Q: One face of this target mixes two chemistries: a greasy surface for nonpolar side chains, and positive charge and histidines that want acidic or polar partners. How does a small helical binder serve both? The target is a tyrosine-type recombinase/integrase from Glaesserella parasuis.
Target sequence: MSFPEYKTLCDYLKEHNLRYYFIVRFLGSTGARISELVKFTIQDLEKGYAECHSKGKFRRINIPQSLINESREFFQNHKKELFLNRYGAPISARGIAHNLKIYAEKYGIRKNVVHPHNFRHFFAIQFLKKNNNIALLADLLGHSNVNMTALYLRLSHSGQREAINNSVNW
Starting binder, 84 residues: DDDDEKSDKLEYEMFKSYYKISKKTGLSQEEILGALYIKGLKPGMSLAEIVKIFKKLDKLSKKDLKKLAKKGKKFMKENPKKFQ

Computed backbone of the complex, before any changes:
Amino acid sequence: MSFPEYKTLCDYLKEHNLRYYFIVRFLGSTGARISELVKFTIQDLEKGYAECHSKGKFRRINIPQSLINESREFFQNHKKELFLNRYGAPISARGIAHNLKIYAEKYGIRKNVVHPHNFRHFFAIQFLKKNNNIALLADLLGHSNVNMTALYLRLSHSGQREAINNSVNW
Amino acid sequence: DDDDEKSDKLEYEMFKSYYKISKKTGLSQEEILGALYIKGLKPGMSLAEIVKIFKKLDKLSKKDLKKLAKKGKKFMKENPKKFQ
Repeated sequence: MSFPEYKTLCDYLKEHNLRYYFIVRFLGSTGARISELVKFTIQDLEKGYAECHSKGKFRRINIPQSLINESREFFQNHKKELFLNRYGAPISARGIAHNLKIYAEKYGIRKNVVHPHNFRHFFAIQFLKKNNNIALLADLLGHSNVNMTALYLRLSHSGQREAINNSVNW
Repeated sequence: DDDDEKSDKLEYEMFKSYYKISKKTGLSQEEILGALYIKGLKPGMSLAEIVKIFKKLDKLSKKDLKKLAKKGKKFMKENPKKFQ
């Protein structure tokens, strides 16, 4: 996914479907997998990160402060999950993937571009352009099994959050 | 999920190749990014396509990698808008 494609999708969704606007904004700005995103809560938004557990390990998914500020009003009446379907139930990852293809076709974007992992990869590529700390990116994506710490000093949680807030400007 | 596993494998291969190049050459992250651009990195590429470029760099000698990195760093400095 190119930045113009991401921007076109965001611009159209902001005007026509604010729920999906924020789904796309979060996917492209946090590096979350779609299966992780659907579990985000109002408490996560308030503290600025979500914790995700996989195979006895966990990582923090940082939410950029600018995105928290932008989205606060939209989520102000949510009690638990950030992302709900039209029935008020937690939205499914499959439902998001399906609807993203529909919106892509409607807006003249190739539907294969909006495959959910392409937003995570878009985040990774944009982050690398803005912040040249590849070891930090590996940690942000949950790849602690790569031996990057032999090359680079690993940041604390607060250091990672600061780097996210300073680097994510899209 | 099979899609998550495939995505994780591509990401791992990217970081593994980066690590090998960095250790072989001592190049900075900016210098390695420059070498990627000379070898065909473009906006909107998929991670699978980017990993293929990394694998091409991984096959090059330390001398050739440093040469590409110097050329790429100069190009990026002269054309900053092309990397946004």

A: It has to divide its surface. On the target, Ile134, Leu137, Ala138, Leu141, Met148 and Leu151 form the greasy part, with Ile125 and Leu128 nearby. Arg33, Lys55 and Arg120 carry positive charge, and His117, His121 and His143 lie among them. The binder's helix 1 supplies most of the contacts, with helices 2 and 3 adding others. The structures are models, and every change in binding is predicted, not measured. Whether any of these binders really binds is unknown.

Q: First candidate: phenylalanine in place of Leu33, with valine in place of Ile53. Tell me what the pair does to affinity for the target.

A: Leu33, on helix 2, and Ile53, on helix 3, both lack a steady target contact. The pair is predicted to raise affinity plainly, so both mutations enter the parent sequence. Phe33 now packs against target Leu128, while Val53 still touches nothing steadily. A larger, aromatic side chain probably suits that greasy spot, though the pair was tested together, so neither mutation earns sole credit.

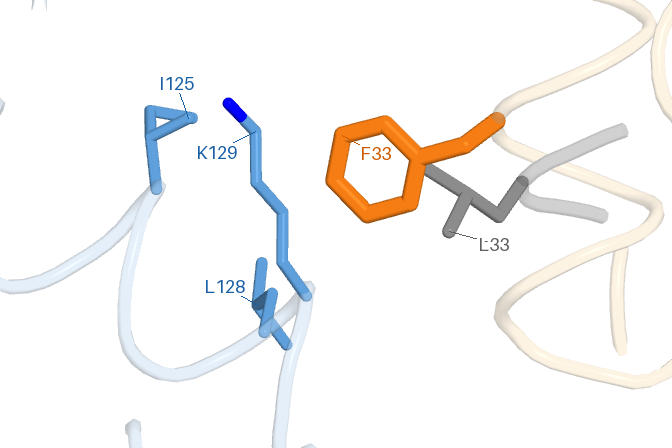
Phenylalanine in place of Leu33, with the old side chain in gray, the new one in orange and target Ile125, Leu128 and Lys129 in blue. Each close-up shows one of several predicted models, with close polar atoms joined by dashes; a bond that most other predictions lack is treated as absent in the text.

Q: Next candidate: alanine in place of Tyr19, plus tyrosine in place of Phe33. Explain what they do to the binding of the binder.

A: Tyr19, on helix 1, packs on target Met148 and Leu151; Phe33 packs on Leu128. Together the mutations are predicted to impair binding, so the parent sequence stands. The model gives no trustworthy placement for the variant, so its new contacts can't be read. One likely factor is size: alanine is too small to replace tyrosine's contacts. The share due to Tyr33 remains open.

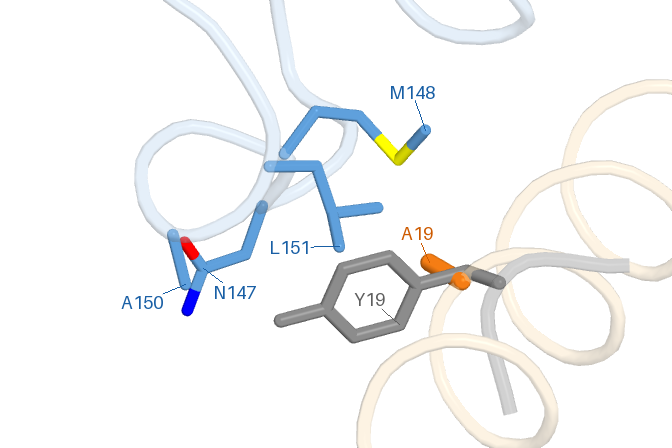
Alanine in place of Tyr19, shown with target Asn147, Met148, Ala150 and Leu151.

Q: Gain, loss or no change from asparagine in place of Asp8 together with glutamate in place of Leu47?

A: Asp8, on helix 1, forms salt bridges with target Arg33 and Lys55 and packs on His143. Leu47, on helix 3, packs on His121. The prediction is a loss, and a large one; neither mutation is kept. No reliable pose comes with it. Asparagine has no charge with which to keep the salt bridges, which probably hurts, but the change at Leu47 may contribute too.

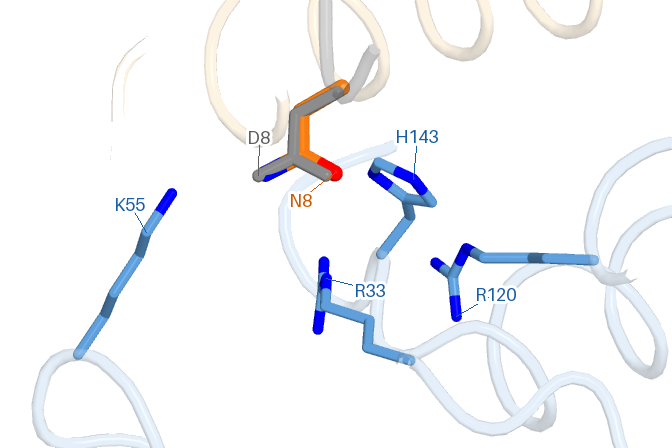
Asparagine in place of Asp8, with the variant laid onto the parent's pose, near target Arg33, Lys55, Arg120 and His143.

Q: I need a binder at least as good as the parent sequence. Does the variant with serine in place of Asp8, and nothing else, clear that bar?

A: The residue at stake is again the one bridging target Arg33 and Lys55 and packing on His143. No, it is predicted to fall short, by a plain margin, and the parent sequence is unchanged. The pose is again too uncertain to show what Ser8 touches. This time the mutation stands alone, so the loss belongs to position 8. Serine is smaller and uncharged, so losing the salt bridges is the likely cause.

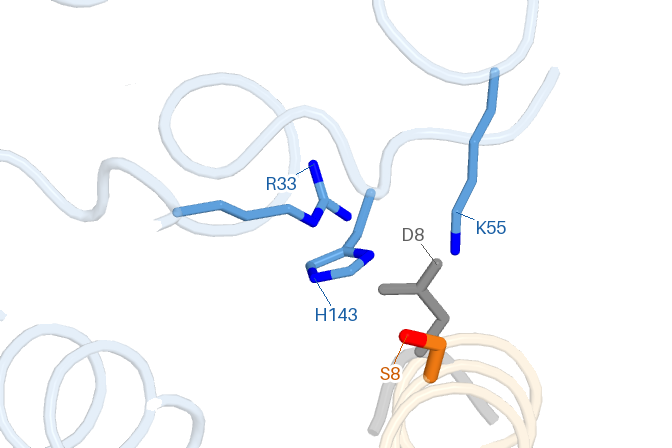
Serine in place of Asp8, with target Arg33, Lys55 and His143.

Q: Now methionine in place of Phe54. Tell me what it does to affinity for the target.

A: Phe54, on helix 3, makes no steady target contact. The mutation is predicted to raise affinity by a large margin, and it joins the parent sequence. Met54 itself only grazes target Leu128. Elsewhere, Tyr18 gains packing on Leu128 and a hydrogen bond to Asn132, and Glu11 packs on Arg120 instead of His143, while Gln29 lets go of Leu128. The credit is the mutation's alone, but so faint a direct contact doesn't explain so large a gain.

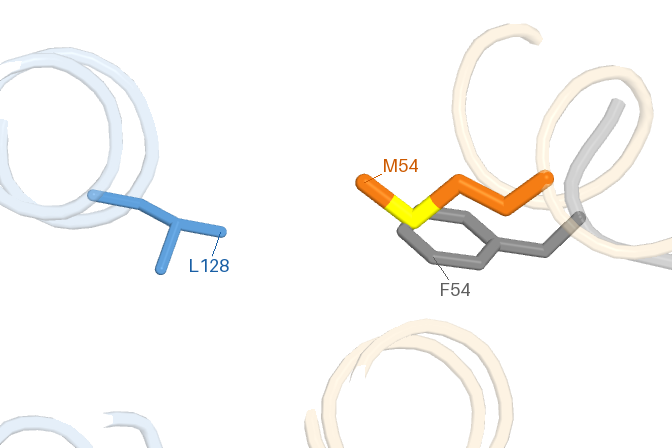
Methionine in place of Phe54, beside target Leu128.

Q: Explain what valine in place of Ser22 does to the binding of the binder.

A: Ser22, on helix 1, has only a glancing contact with target Asn132. The mutation is predicted to impair binding severely, and it is dropped. The model can't place this variant with confidence, so there are no new contacts to interpret. Losing so slight a contact doesn't account for the size of the drop, and the cause stays open.

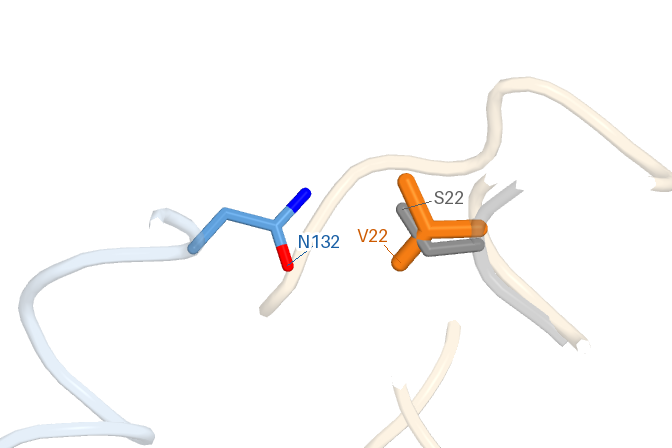
Valine in place of Ser22, with the variant laid onto the parent's pose, near target Asn132.

Q: Gain, loss or no change from leucine in place of Tyr19 with histidine in place of Gln29?

A: Tyr19 packs on target Ile134, Met148, Leu151 and Tyr152. Gln29, on helix 2, packs on Lys129, Lys130 and Asn132, and its side chain hydrogen-bonds to the backbone of Lys130. A large loss is predicted, so the parent sequence keeps both residues. Leu19 holds on to Met148 and Leu151 only. His29 finds new partners, including the backbones of Leu128 and Asn131, but the binder shifts and Tyr18 loses Leu128 and its hydrogen bond to Asn132. Leucine lacks tyrosine's aromatic ring, which may matter, though the two effects can't be separated.

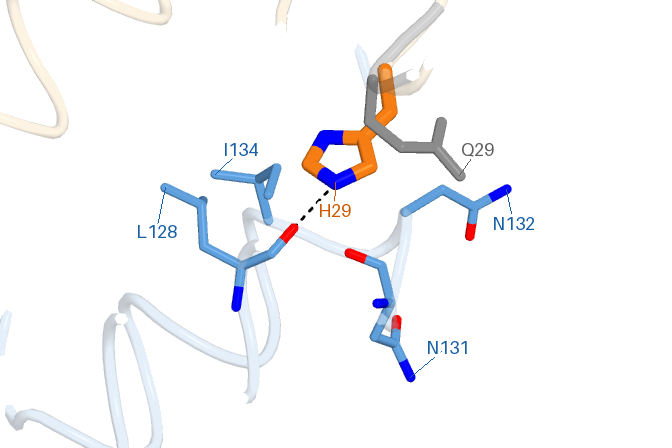
Histidine in place of Gln29, with the old binder laid onto the new pose, near target Leu128, Asn131, Asn132 and Ile134.

Q: Does the variant with serine in place of Tyr12 and valine in place of Ser17 at least equal the parent sequence?

A: Both sit on helix 1. Tyr12 lightly touches target His143, Val146 and Asn147; Ser17 touches nothing steadily. No, the variant is predicted to fall far short, and it is set aside. Ser12 retains only a light touch on His143, and Val17 gains nothing. Tyr18 and the backbone of Leu27 also lose their hydrogen bonds to Asn132. Serine's small size probably costs contact at position 12, but the pair shares the blame.

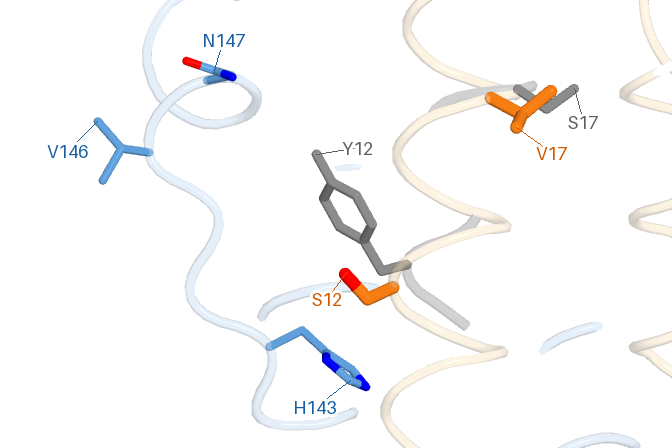
Serine in place of Tyr12 and valine in place of Ser17, with target His143, Val146 and Asn147.

Q: Tell me what isoleucine in place of Tyr18, with leucine in place of Phe33, does to affinity for the target.

A: Tyr18, on helix 1, packs on target Leu128, Asn132 and Ile134 and hydrogen-bonds to Asn132. Phe33 packs on Ile125, Leu128 and Lys129. The pair is predicted to lower affinity greatly, so neither is adopted. Ile18 keeps only Ile134, and Leu33 has no steady contact. Isoleucine has no polar group to hydrogen-bond with Asn132, a likely part of the loss, with the change at Phe33 mixed in.

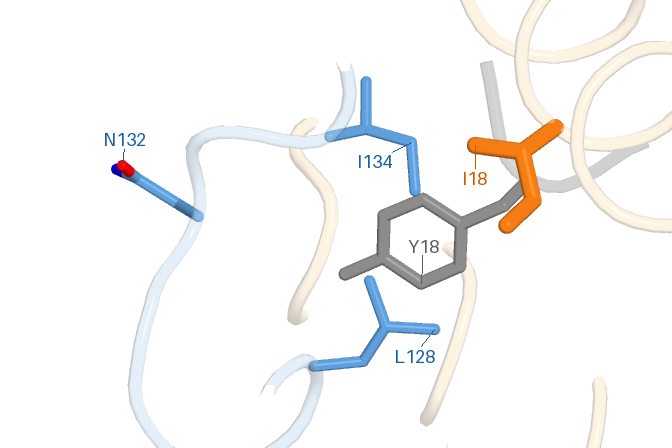
Isoleucine in place of Tyr18, near target Leu128, Asn132 and Ile134.

Q: Explain what tryptophan in place of Phe15 and lysine in place of Leu27 do to the binding of the binder.

A: Phe15, on helix 1, packs on target Ile134, Leu137, Ala138, Leu141, His143 and Met148. Leu27, in a loop, uses its backbone to hydrogen-bond to Asn132. Binding is predicted to be badly impaired, and the parent sequence stays as it is. Trp15 gains Val146 and a hydrogen bond to the backbone of Ile134 but loses Leu137, Leu141 and His143; Lys27 has no steady contact. Tryptophan may be too bulky for the space phenylalanine fills, though the loop mutation confuses the verdict.

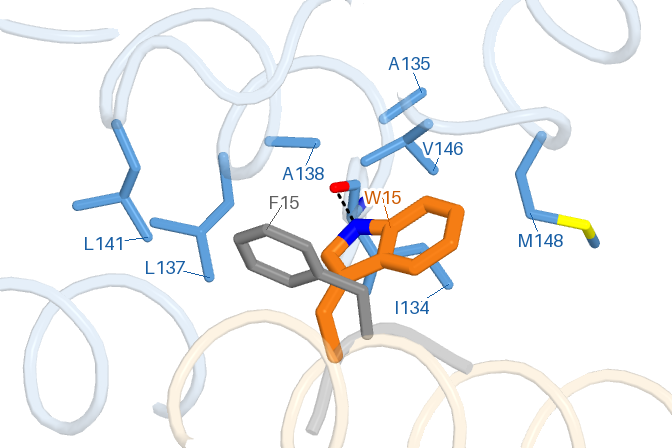
Tryptophan in place of Phe15, among target Ile134, Ala135, Leu137, Ala138, Leu141, Val146 and Met148.

Q: Gain, loss or no change from tyrosine in place of Phe33 and glutamine in place of Tyr37?

A: Phe33 packs on target Ile125, Leu128 and Lys129, and Tyr37, also on helix 2, brushes Lys129. A large loss is predicted; both mutations are rejected. The binder shifts, Tyr33 packs on Asn132 instead, and Gln37 has no steady contact. Tyr18 also loses Leu128 and Asn132. Tyrosine's added polarity may fit the greasy spot less well, but the mutation at Tyr37 came along with it.

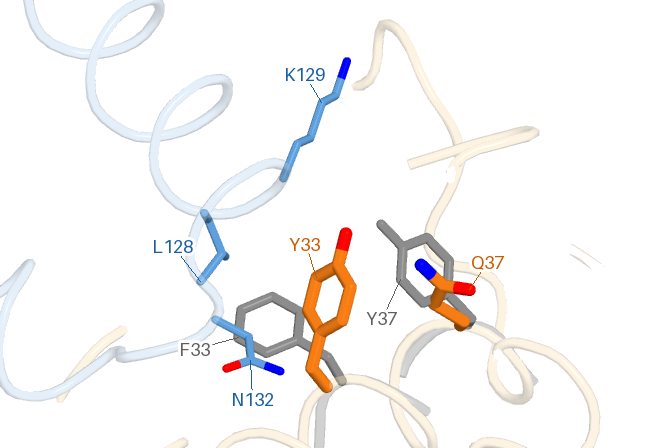
Tyrosine in place of Phe33 and glutamine in place of Tyr37, with the old binder laid onto the new pose, near target Leu128, Lys129 and Asn132.

Q: Take arginine in place of Lys16 and leucine in place of Ser22. Is that variant at least as good as the parent sequence?

A: Both are on helix 1: Lys16 grazes target Met148, and Ser22 grazes Asn132. Yes, and it is predicted to surpass the parent by a plain margin, so both mutations are carried forward. Leu22 packs on Asn132, Leu151 and Tyr152, while Arg16 has no steady contact. Glu11 regains His143 and Met14 reaches Leu128, though Gln29 loses Asn132. Leucine's larger nonpolar side chain probably helps, but the pair was never split.

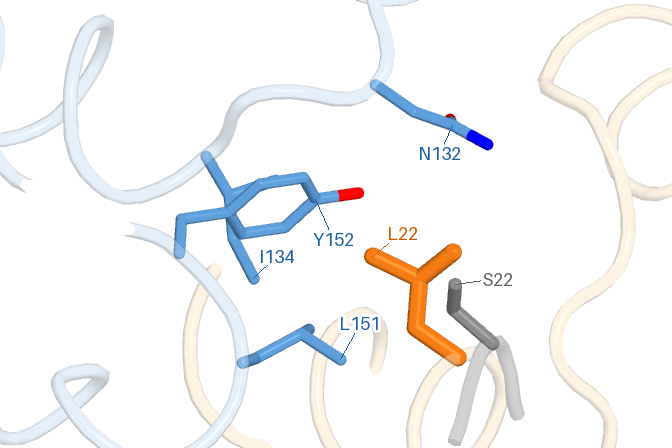
Leucine in place of Ser22, with target Asn132, Ile134, Leu151 and Tyr152.

Q: Tell me what tryptophan in place of Met14, with alanine in place of Leu47, does to affinity for the target.

A: Met14, on helix 1, packs on target Leu128; Leu47 packs on His121 and Ile125. The prediction is much lower affinity, so the parent sequence is kept. Trp14 adds Ile134 and Leu137 to Leu128, yet Ala47 merely brushes His121. Hydrogen bonds from Asp4 to His117 and Ser7 to His121 vanish, as does Asp8's salt bridge with Lys55. Alanine's small size plausibly weakens the helix 3 contact, but the harm can't be assigned to one mutation.

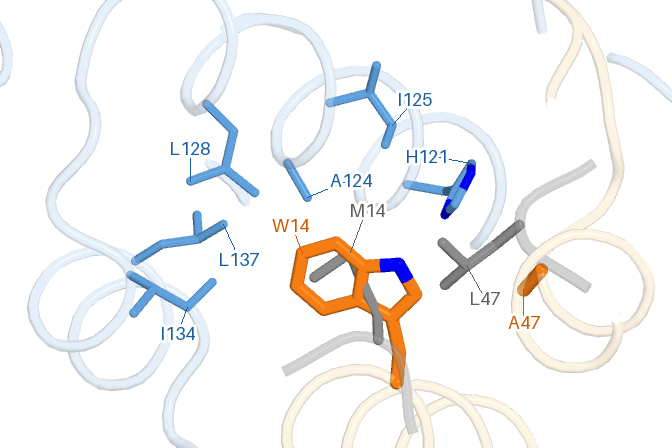
Tryptophan in place of Met14 and alanine in place of Leu47, near target His121, Ala124, Ile125, Leu128, Ile134 and Leu137.

Q: Explain what lysine in place of Phe33 and alanine in place of Gly44 do to the binding of the binder.

A: Phe33 still packs on target Ile125, Leu128 and Lys129. Gly44, in a loop, lightly touches Met1, Ser2 and Glu5. The pair is predicted to impair binding severely, and neither is retained. Lys33 has only faint contacts with Leu128, Lys129 and Asn132, and Ala44 has none that last. Tyr18 loses Leu128 and Asn132 as well. A positive charge near Lys129 is a likely handicap, with Ala44's part unknown.

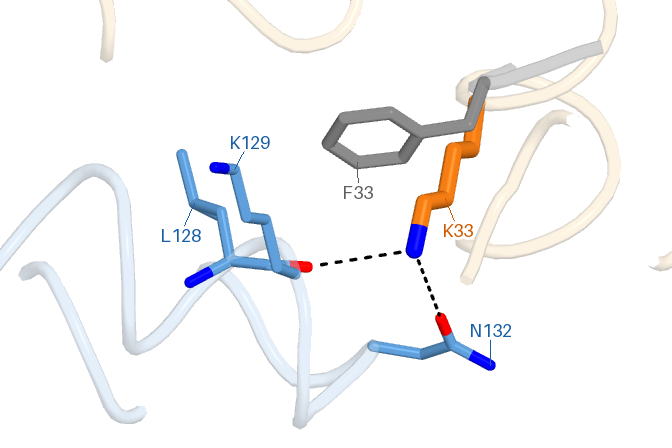
Lysine in place of Phe33, with the old binder laid onto the new pose, near target Leu128, Lys129 and Asn132.

Q: Gain, loss or no change from lysine in place of Tyr19 and isoleucine in place of Met54?

A: Tyr19 packs on target Ile134, Met148 and Leu151; Met54 barely meets Ile125. A large loss is predicted, and the parent sequence remains. The modelled binder adopts a different pose, in which neither Lys19 nor Ile54 has a steady target contact. Lysine's charge is poorly suited to the greasy surface tyrosine covered, a probable factor, though Ile54 may contribute.

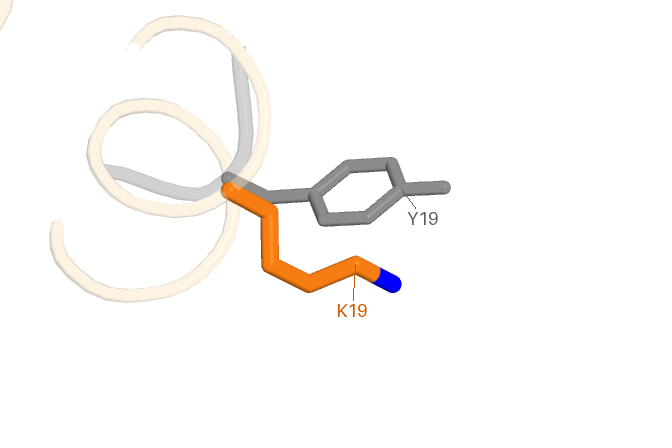
Lysine in place of Tyr19, with the old binder laid onto the new pose and no target residue close enough to be drawn.

Q: Which sequence is the overall best, and how does it differ from the start?

A: It is the parent sequence carrying Arg16, Leu22, Phe33, Val53 and Met54, predicted to bind far better than the starting binder.
Best sequence: DDDDEKSDKLEYEMFRSYYKILKKTGLSQEEIFGALYIKGLKPGMSLAEIVKVMKKLDKLSKKDLKKLAKKGKKFMKENPKKFQ

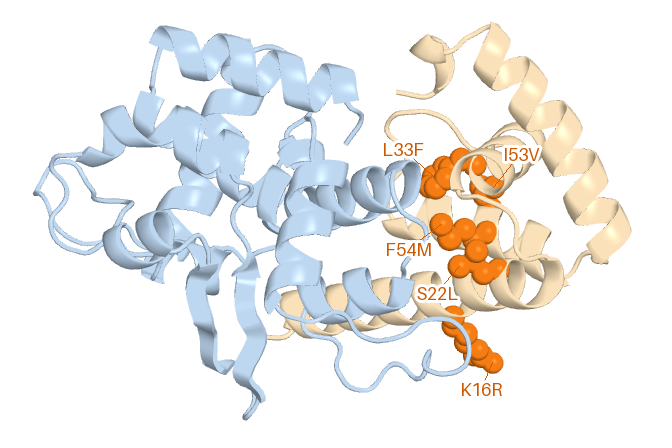
The whole final complex, with the target in pale blue, the binder in pale orange and the side chains that differ from the start as orange spheres.

Q: So what does this target want from a binder?

A: The predictions favor a greasy, largely aromatic helix 1 flanked by acid. Phe15 fills the patch around target Leu137, Ala138, Leu141 and Met148. Tyr19 covers Ile134, Met148 and Leu151; alanine, leucine and lysine there all coincide with losses, each beside another mutation. Tyr18 combines packing with a hydrogen bond to Asn132. At position 22, leucine appears in a gain, while valine alone does badly.

Keep Asp8 acidic for Arg33 and Lys55: serine alone is enough to cost predicted binding. Glu11, never mutated, pairs with Arg120 and also meets His121 and His143.

On helix 2, position 33 favors phenylalanine near Ile125 and Leu128; tyrosine, leucine and lysine all appear in losing pairs. On helix 3, Leu47 looks worth keeping, since glutamate and alanine both accompany losses, and Met54 is the clearest single gain, though its contacts don't say why.

Avoid removing the acid at position 8, placing lysine on the greasy surface, or shrinking its large side chains. Extra bulk isn't automatically better either: both tryptophan variants gain some contacts and still lose overall. Where mutations came in pairs, these remain leads to test one at a time.